# Minibinder variants against an Actinomycetes anti-sigma factor antagonist

Target sequence: MTDTHGTARPGRLSIGLTSVDGVRVVTLRGEIDHTVRERFTEALLPRGDADARTVIDLSEVTFMDSSGVNVLVAAHHEVSDAQGWLRIAGARDPVRRLLHLVALDQVIACHPTVEEALAA

Starting binder sequence: SEVMRRIEEYREGMLEELRRKHAEPIESVEIELELSEDDGERYLRVTIIARIGGRPYPFVFVIRLPPQ

Co-folded model of the target and the binder:
């Protein structure tokens, strides 16, 4: 899966990718809605065994709606199928409250920081 | 009701997108509703699960209910 080469960015979401001891850390900044659904989905798709262990850093995400929730649901399903795991780090209100209301925090482990998500 | 209309609109949009992305027909659609309360406000969690090729595709959203 390629990044969104040649696609005009909407300007609402920045995505950073890094690796820590074989764990993929996906860092998001801004707002997550339907306009960024495909970019968010592609960032979370596993790309081999190493990418099957993923921490999603939501600490700089200021808004998320049901589109974002459902990307997380699909990503959790795909990572679990690859015998990996997906963990959320740093989610704050209103995002943290949304994750609670949809009960996704009962399915995907949520941690206060990336460091804690990596050590889990 | 307004709540039921919103659920149907979301369901229709979800199914339309799945049909566009998948060649296989949708085998079933299930809807689960759960009432919850947070900070004195009532919410309806709606889970819609479509099955395509034996694989489930869940979609989740919440609707804030009016005060009683």
């Amino acid at each position: 899966m390629t990044d969104t080469h040649g696609t005009a960015r909407p300007g609402r979401l920045s995505i950073g990718l890094t690796s820590v001891d074989g764990v993929r850390v996906v860092t998001l900044r801004g707002e997550i809605d339907h306009t960024v659904r495909e970019r968010f989905t592609e960032a979370l798709l596993p790309r081999g065994d190493a990418d099957a262990r993923t921490v999603i850093d939501l600490s700089e995400v200021t808004f998320m709606d049901s589109s974002g929730v459902n990307v997380l649901v699909a990503a959790h399903h795909e990572v679990s199928d690859a015998q990996g795991w997906l963990r959320i780090a740093g989610a704050r209100d209103p995002v943290r409250r949304l994750l609670h209301l949809v009960a996704l925090d009962q399915v995907i482990a949520c941690h206060p920081t990336v460091e804690e998500a990596l050590a889990a | 009701s307004e709540v039921m209309r919103r659920i149907e609109e979301y369901r229709e949009g979800m199914l339309e997108e799945l049909r566009r992305k998948h060649a296989e027909p949708i085998e079933s659609v299930e809807i689960e509703l759960e009432l919850s309360e947070d900070d004195g406000e009532r919410y309806l969690r709606v889970t819609i699960i479509a099955r395509i090729g034996g694989r489930p595709y869940p979609f989740v959203f919440v609707i804030r209910l009016p005060p009683q």

The target is an anti-sigma factor antagonist from Actinomycetes, and the site is mostly helical. Its hydrophobic residues are Val69, Val73, Leu98, Leu101 and Val102, with Ala103 in an adjoining loop. Arg37, Ser66, Asn70, His77, Asp81, Arg97 and His100 supply polar and charged groups.

All structures and outcomes here come from a structure prediction model rather than measurement, so real binding may differ. Each trial mutates the reference, meaning the best design so far. The first reference is the 68-residue starting minibinder, which the calculation cannot place reliably on the target.

## Trial 1: Y10I

Tyr10 sits in the binder's first helix, with no assignable contacts while the pose is uncertain. Replacing it with isoleucine ranks worse. The variant has no reliable pose either, so contacts cannot explain the drop.

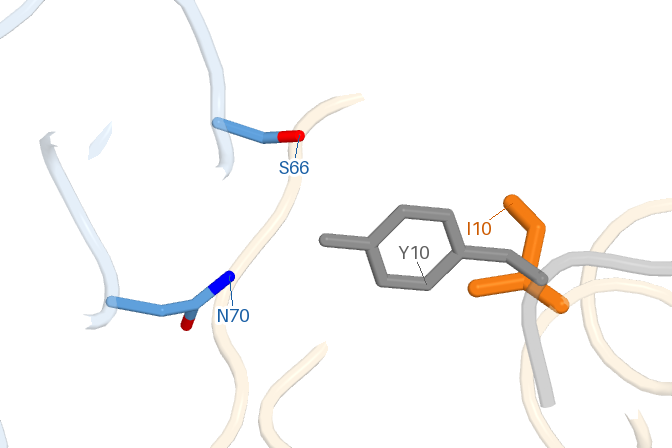
Y10I with target Ser66 and Asn70, showing the old side chain in gray, the new one in orange and target residues in blue. The close-ups each come from a single predicted structure, whose polar contacts are dashed; the text goes by what most predictions agree on, which may be fewer bonds.

## Trial 2: V60L

This mutation lengthens Val60, in the binder's third strand, whose partners are unknown. The ranking is essentially unchanged, and valine stays. Leu60 is modelled against target Val73 and Leu104, with a backbone hydrogen bond to Asn70, but these contacts bring no clear advantage.

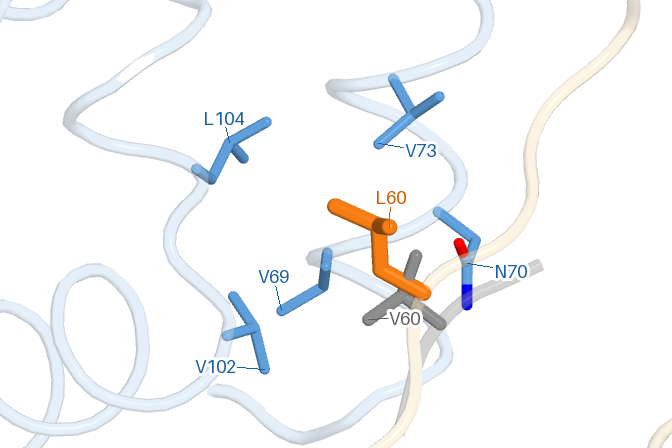
V60L among target Val69, Asn70, Val73, Val102 and Leu104.

## Trial 3: P56Q and V62I

Binder Pro56 and Val62, both in the third strand and without defined contacts, become glutamine and isoleucine. The calculation disfavors the pair. Placement remains uncertain, and the effect of losing proline's rigidity cannot be separated from that of the added bulk at 62.

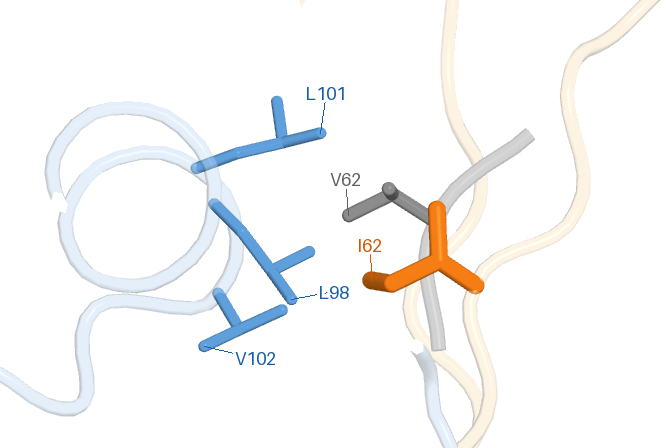
V62I with target Leu98, Leu101 and Val102.

## Trial 4: F59N

A small amide replaces the ring of binder Phe59, another third-strand residue with no established partner. Predicted binding is weaker. No dependable pose emerges to show why.

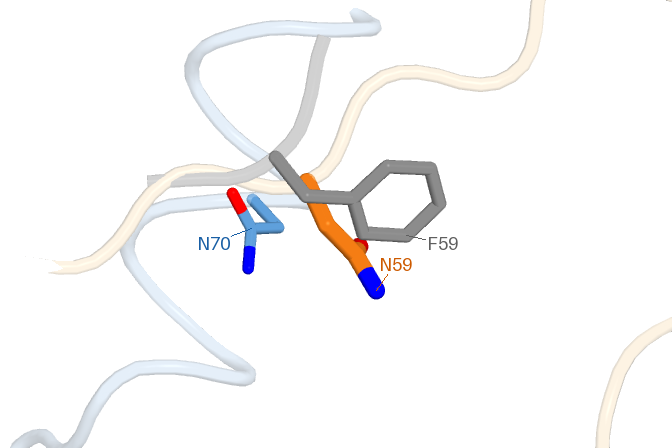
F59N beside target Asn70.

## Trial 5: Y10F and F61Y

The binder loses a hydroxyl at helical Tyr10 and gains one at third-strand Phe61, neither of which has known contacts. This variant ranks lower. Its position on the target is unresolved, and either mutation could be responsible.

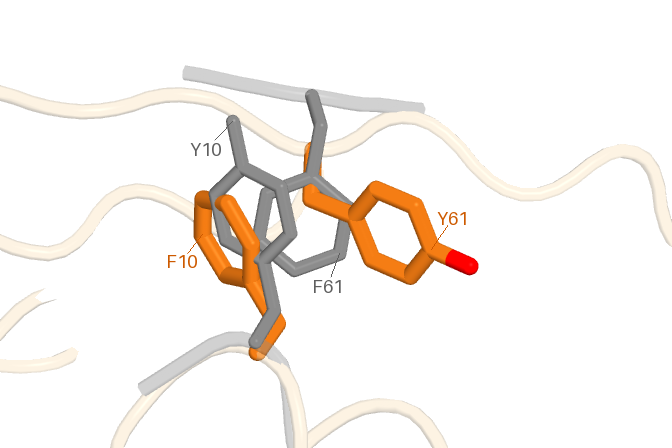
Y10F and F61Y, with the old binder superimposed on the new pose and no target residue near enough to draw.

## Trial 6: Y43H

In the binder's second strand, Tyr43, whose contacts are also undefined, becomes histidine. The smaller polar ring is disfavored by the calculation. Without a trustworthy pose, the structural cause stays open.

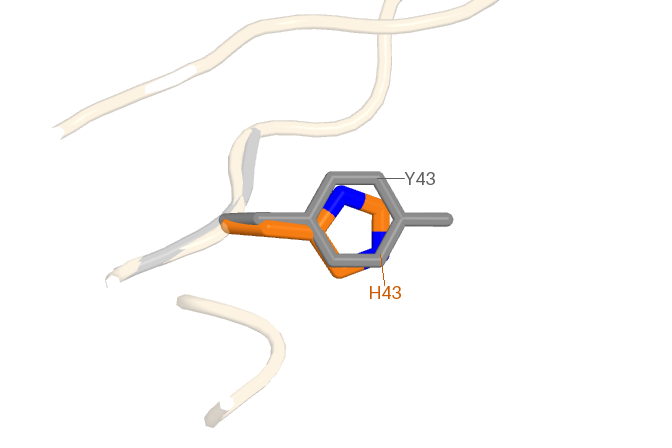
Y43H, with the old binder overlaid on the new pose and no target residue in drawing range.

## Trial 7: Y10E and Y43F

Two binder tyrosines with no assigned partners change together, Tyr10 to glutamate and Tyr43 to phenylalanine. The combination ranks better and becomes the reference.

The binder now has a defined pose, with Phe43 against target Leu101 and Glu10 making no consistent target contact. A ring without a hydroxyl plausibly suits the nonpolar leucine, although this trial isolates neither mutation.

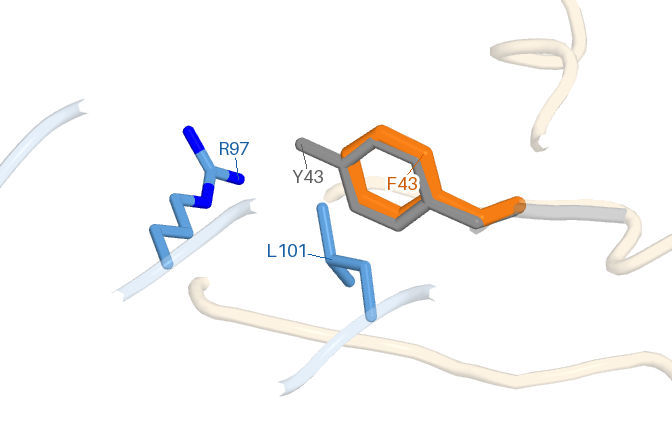
Y43F with target Arg97 and Leu101.

## Trial 8: F59Y

Binder Phe59, which now rests against target Asn70, gains a hydroxyl. Predicted binding is stronger, and F59Y is carried forward. Tyr59 lies against the same asparagine, so the contacts alone do not explain the gain. A ring with a polar tip may be more comfortable on this polar part of the helix.

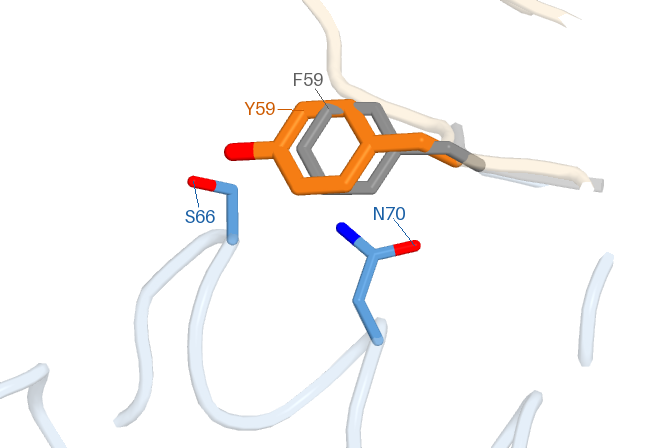
F59Y near target Ser66 and Asn70.

## Trial 9: Y59H

Histidine takes the place of binder Tyr59, the ring covering target Asn70. The design ranks worse. His59 keeps the packing and adds a hydrogen bond to Asn70, which suggests that the bond does not make up for a smaller ring.

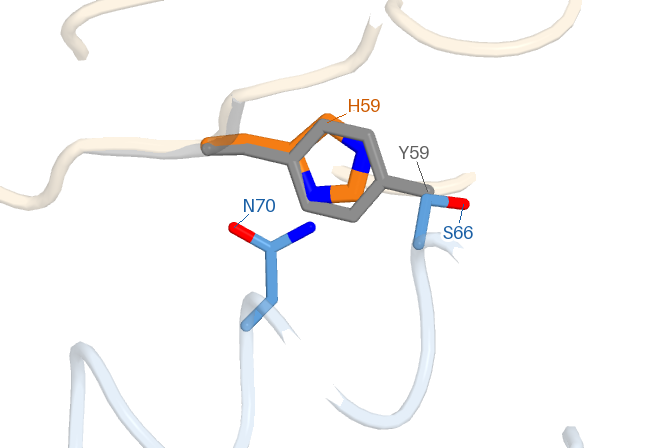
Y59H alongside target Ser66 and Asn70.

## Trial 10: F43Q and Y59F

In the reference, binder Phe43 touches target Arg97 and Leu101, while Tyr59 touches Asn70. With glutamine at 43 and phenylalanine restored at 59, predicted binding is far weaker.

The pose is no longer reliable. The design from trial 7 has a defined pose and differs from this one only at 43, so losing that ring is the likely cause.

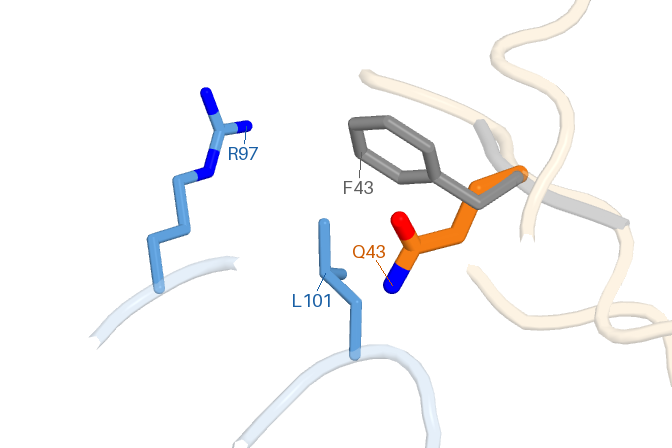
F43Q overlaid on the reference pose, with target Arg97 and Leu101.

## Trial 11: F43S

Here binder Phe43 changes alone, swapping its ring against target Arg97 and Leu101 for a small polar side chain. The calculation strongly disfavors serine, and the binder cannot be placed with confidence. Together with the histidine and glutamine variants, this suggests that position 43 needs a sizeable hydrophobic surface.

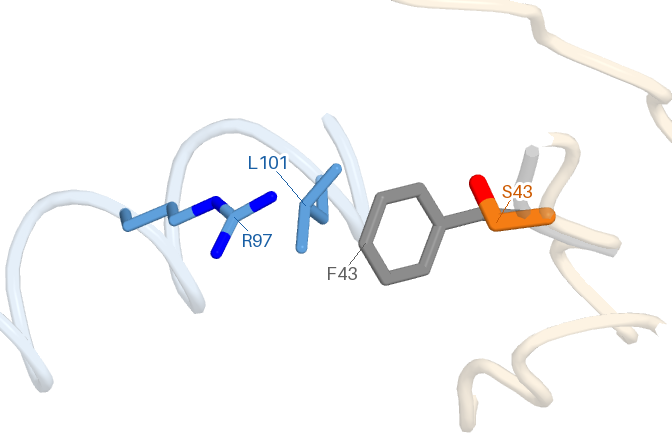
F43S superimposed on the reference pose beside target Arg97 and Leu101.

## Trial 12: R45M

Arg45, in the binder's second strand, hydrogen-bonds to the backbone of target Leu101 and lies against Val102 and Ala103. Methionine here ranks far lower, with no dependable pose. It is long and flexible too, but its side chain cannot donate a hydrogen bond. Arginine probably anchors the binder to a backbone carbonyl where the target helix ends.

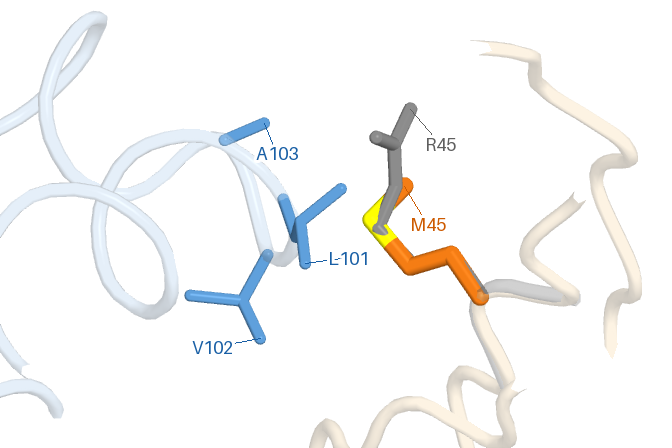
R45M placed on the reference pose, with target Leu101, Val102 and Ala103.

## Trial 13: Y59A

This mutation trims binder Tyr59, which packs against target Asn70, to a methyl group. The variant ranks far worse. Ala59 only grazes Asn70, consistent with the ring providing useful contact area.

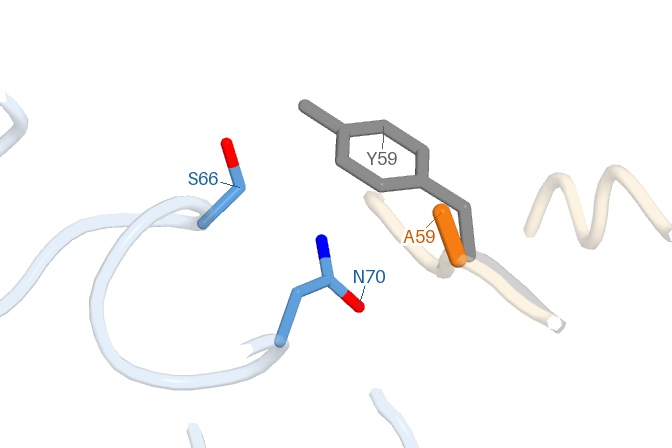
Y59A with target Ser66 and Asn70.

## Trial 14: Y59N

The same binder tyrosine, resting on target Asn70, becomes asparagine. Predicted binding is much weaker. Asn59 forms a hydrogen bond to Asn70 but loses the packing. As with histidine, a polar bond appears to be a poor substitute for a broad ring, a reading that also fits trial 4.

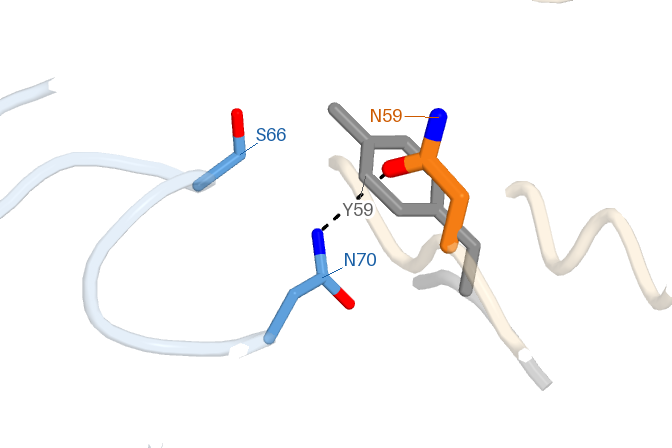
Y59N next to target Ser66 and Asn70.

## Trial 15: R55K

Arg55, in the binder's third strand, forms a salt bridge with target Asp81 and both packs against and hydrogen-bonds to His77. Lysine ranks about level, so the reference keeps arginine. Lys55 retains only the salt bridge, suggesting that positive charge matters more here than the His77 contacts.

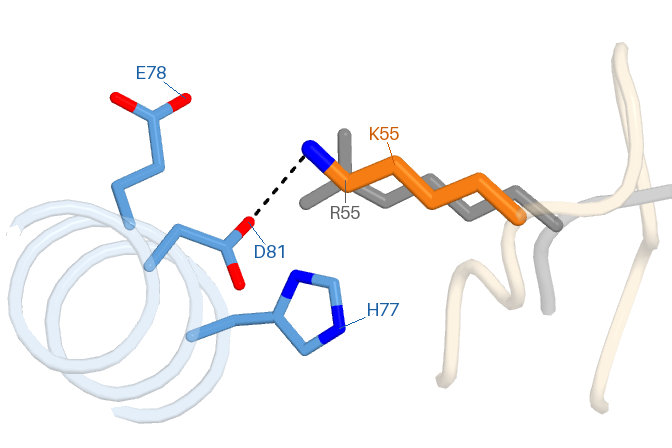
R55K with target His77, Glu78 and Asp81.

## Trial 16: E41M and Y59L

Binder Glu41, in the second strand, forms a salt bridge with target Arg97, and binder Tyr59 covers Asn70. Changing them to methionine and leucine is heavily disfavored by the calculation, and the pose becomes uncertain. Losing the charge pair and losing the ring could each contribute, but their shares are unknown.

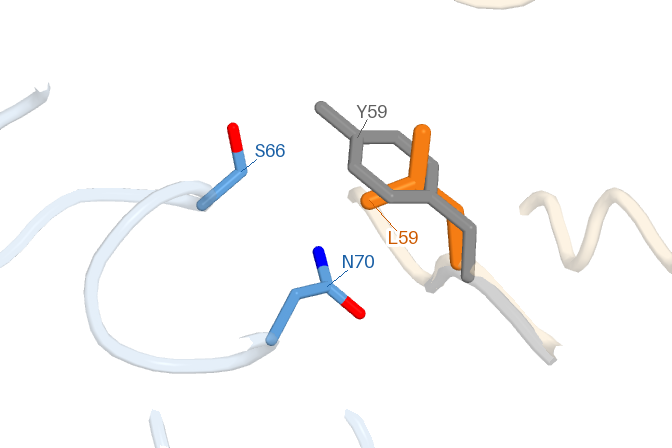
Y59L overlaid on the reference pose near target Ser66 and Asn70.

## Trial 17: F43W and R55L

Tryptophan enlarges binder Phe43, which touches target Arg97 and Leu101, while leucine replaces binder Arg55, the partner of His77 and Asp81. The pair ranks lower.

Trp43 keeps only the Leu101 contact, and Leu55 has no lasting contact with the target. The missing salt bridge, an oversized ring or both could account for the decline.

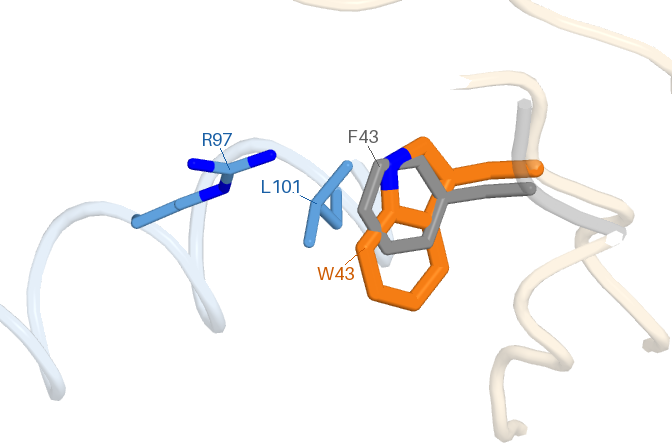
F43W beside target Arg97 and Leu101.

## Trial 18: P58M

Pro58, in the binder's third strand, only brushes target Asn70 and Val73. With methionine there, predicted binding is weaker. Met58 makes the same marginal contacts, so they offer no explanation. Proline may help by restricting the local backbone.

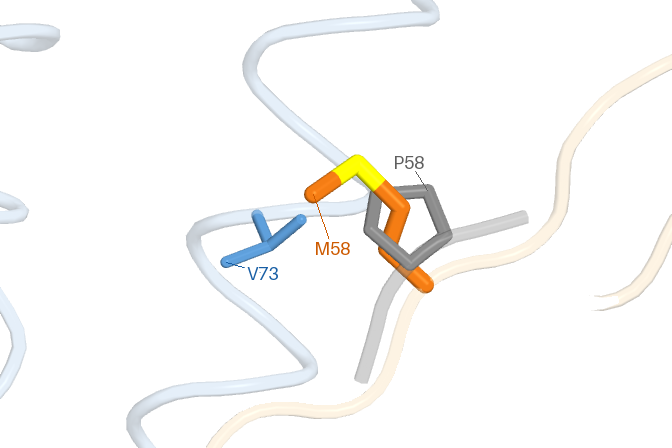
P58M near target Val73.

## Trial 19: S36I

Ser36, in the binder's first strand, has no persistent target contact. Its replacement by isoleucine ranks far higher and becomes the reference.

Ile36 packs against target Leu101, and nearby binder Asp38 gains a backbone hydrogen bond to target Arg97. Isoleucine suits a strand and probably extends the hydrophobic cover around Leu101, bringing this part of the sheet into the interface.

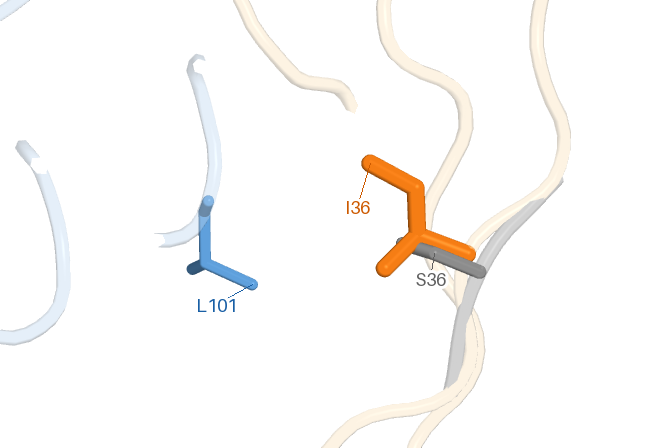
S36I with target Leu101.

## The final design and what the target wants

The best design overall carries Y10E, S36I, Y43F and F59Y. It ranks far better than the start and has a confidently predicted interface.

Final sequence: SEVMRRIEEEREGMLEELRRKHAEPIESVEIELELIEDDGERFLRVTIIARIGGRPYPYVFVIRLPPQ

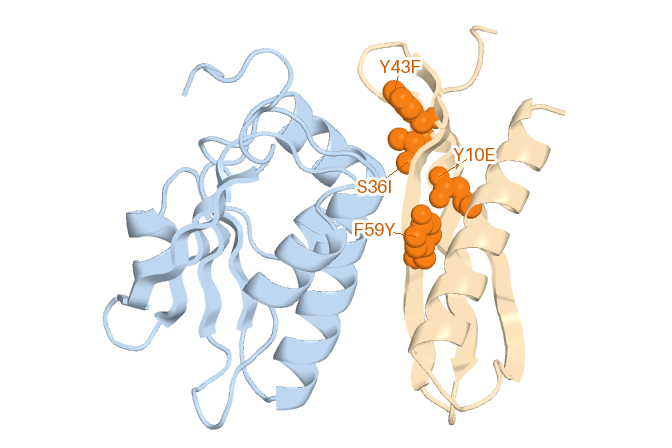
The final complex, with the target in pale blue, the binder in pale orange and side chains that differ from the start as orange spheres.

The predictions favor a binder sheet that surrounds target Leu101 with hydrophobic side chains: Ile36, Phe43 and Val62, with Val60 and Val62 also covering target Val102. At target Asn70 they favor a broad aromatic ring in binder position 59, preferably tyrosine, beside a backbone hydrogen bond from Val60.

Polar contacts complete the modelled interface. Binder Arg45 bonds to the backbone of target Leu101, while binder Asp38 and Glu41 pair with target Arg97, though neither acid is tested alone. Either arginine or lysine at binder position 55 can meet target Asp81, and binder Pro58 rests against target His77.

The predictions argue most strongly against small polar residues at binder positions 36 and 43, alanine or asparagine at 59, and methionine in place of Arg45. Histidine at 59 and methionine at 58 carry smaller penalties. On this surface, the calculation favors keeping broad packing intact and placing charged and hydrogen-bonding groups around it.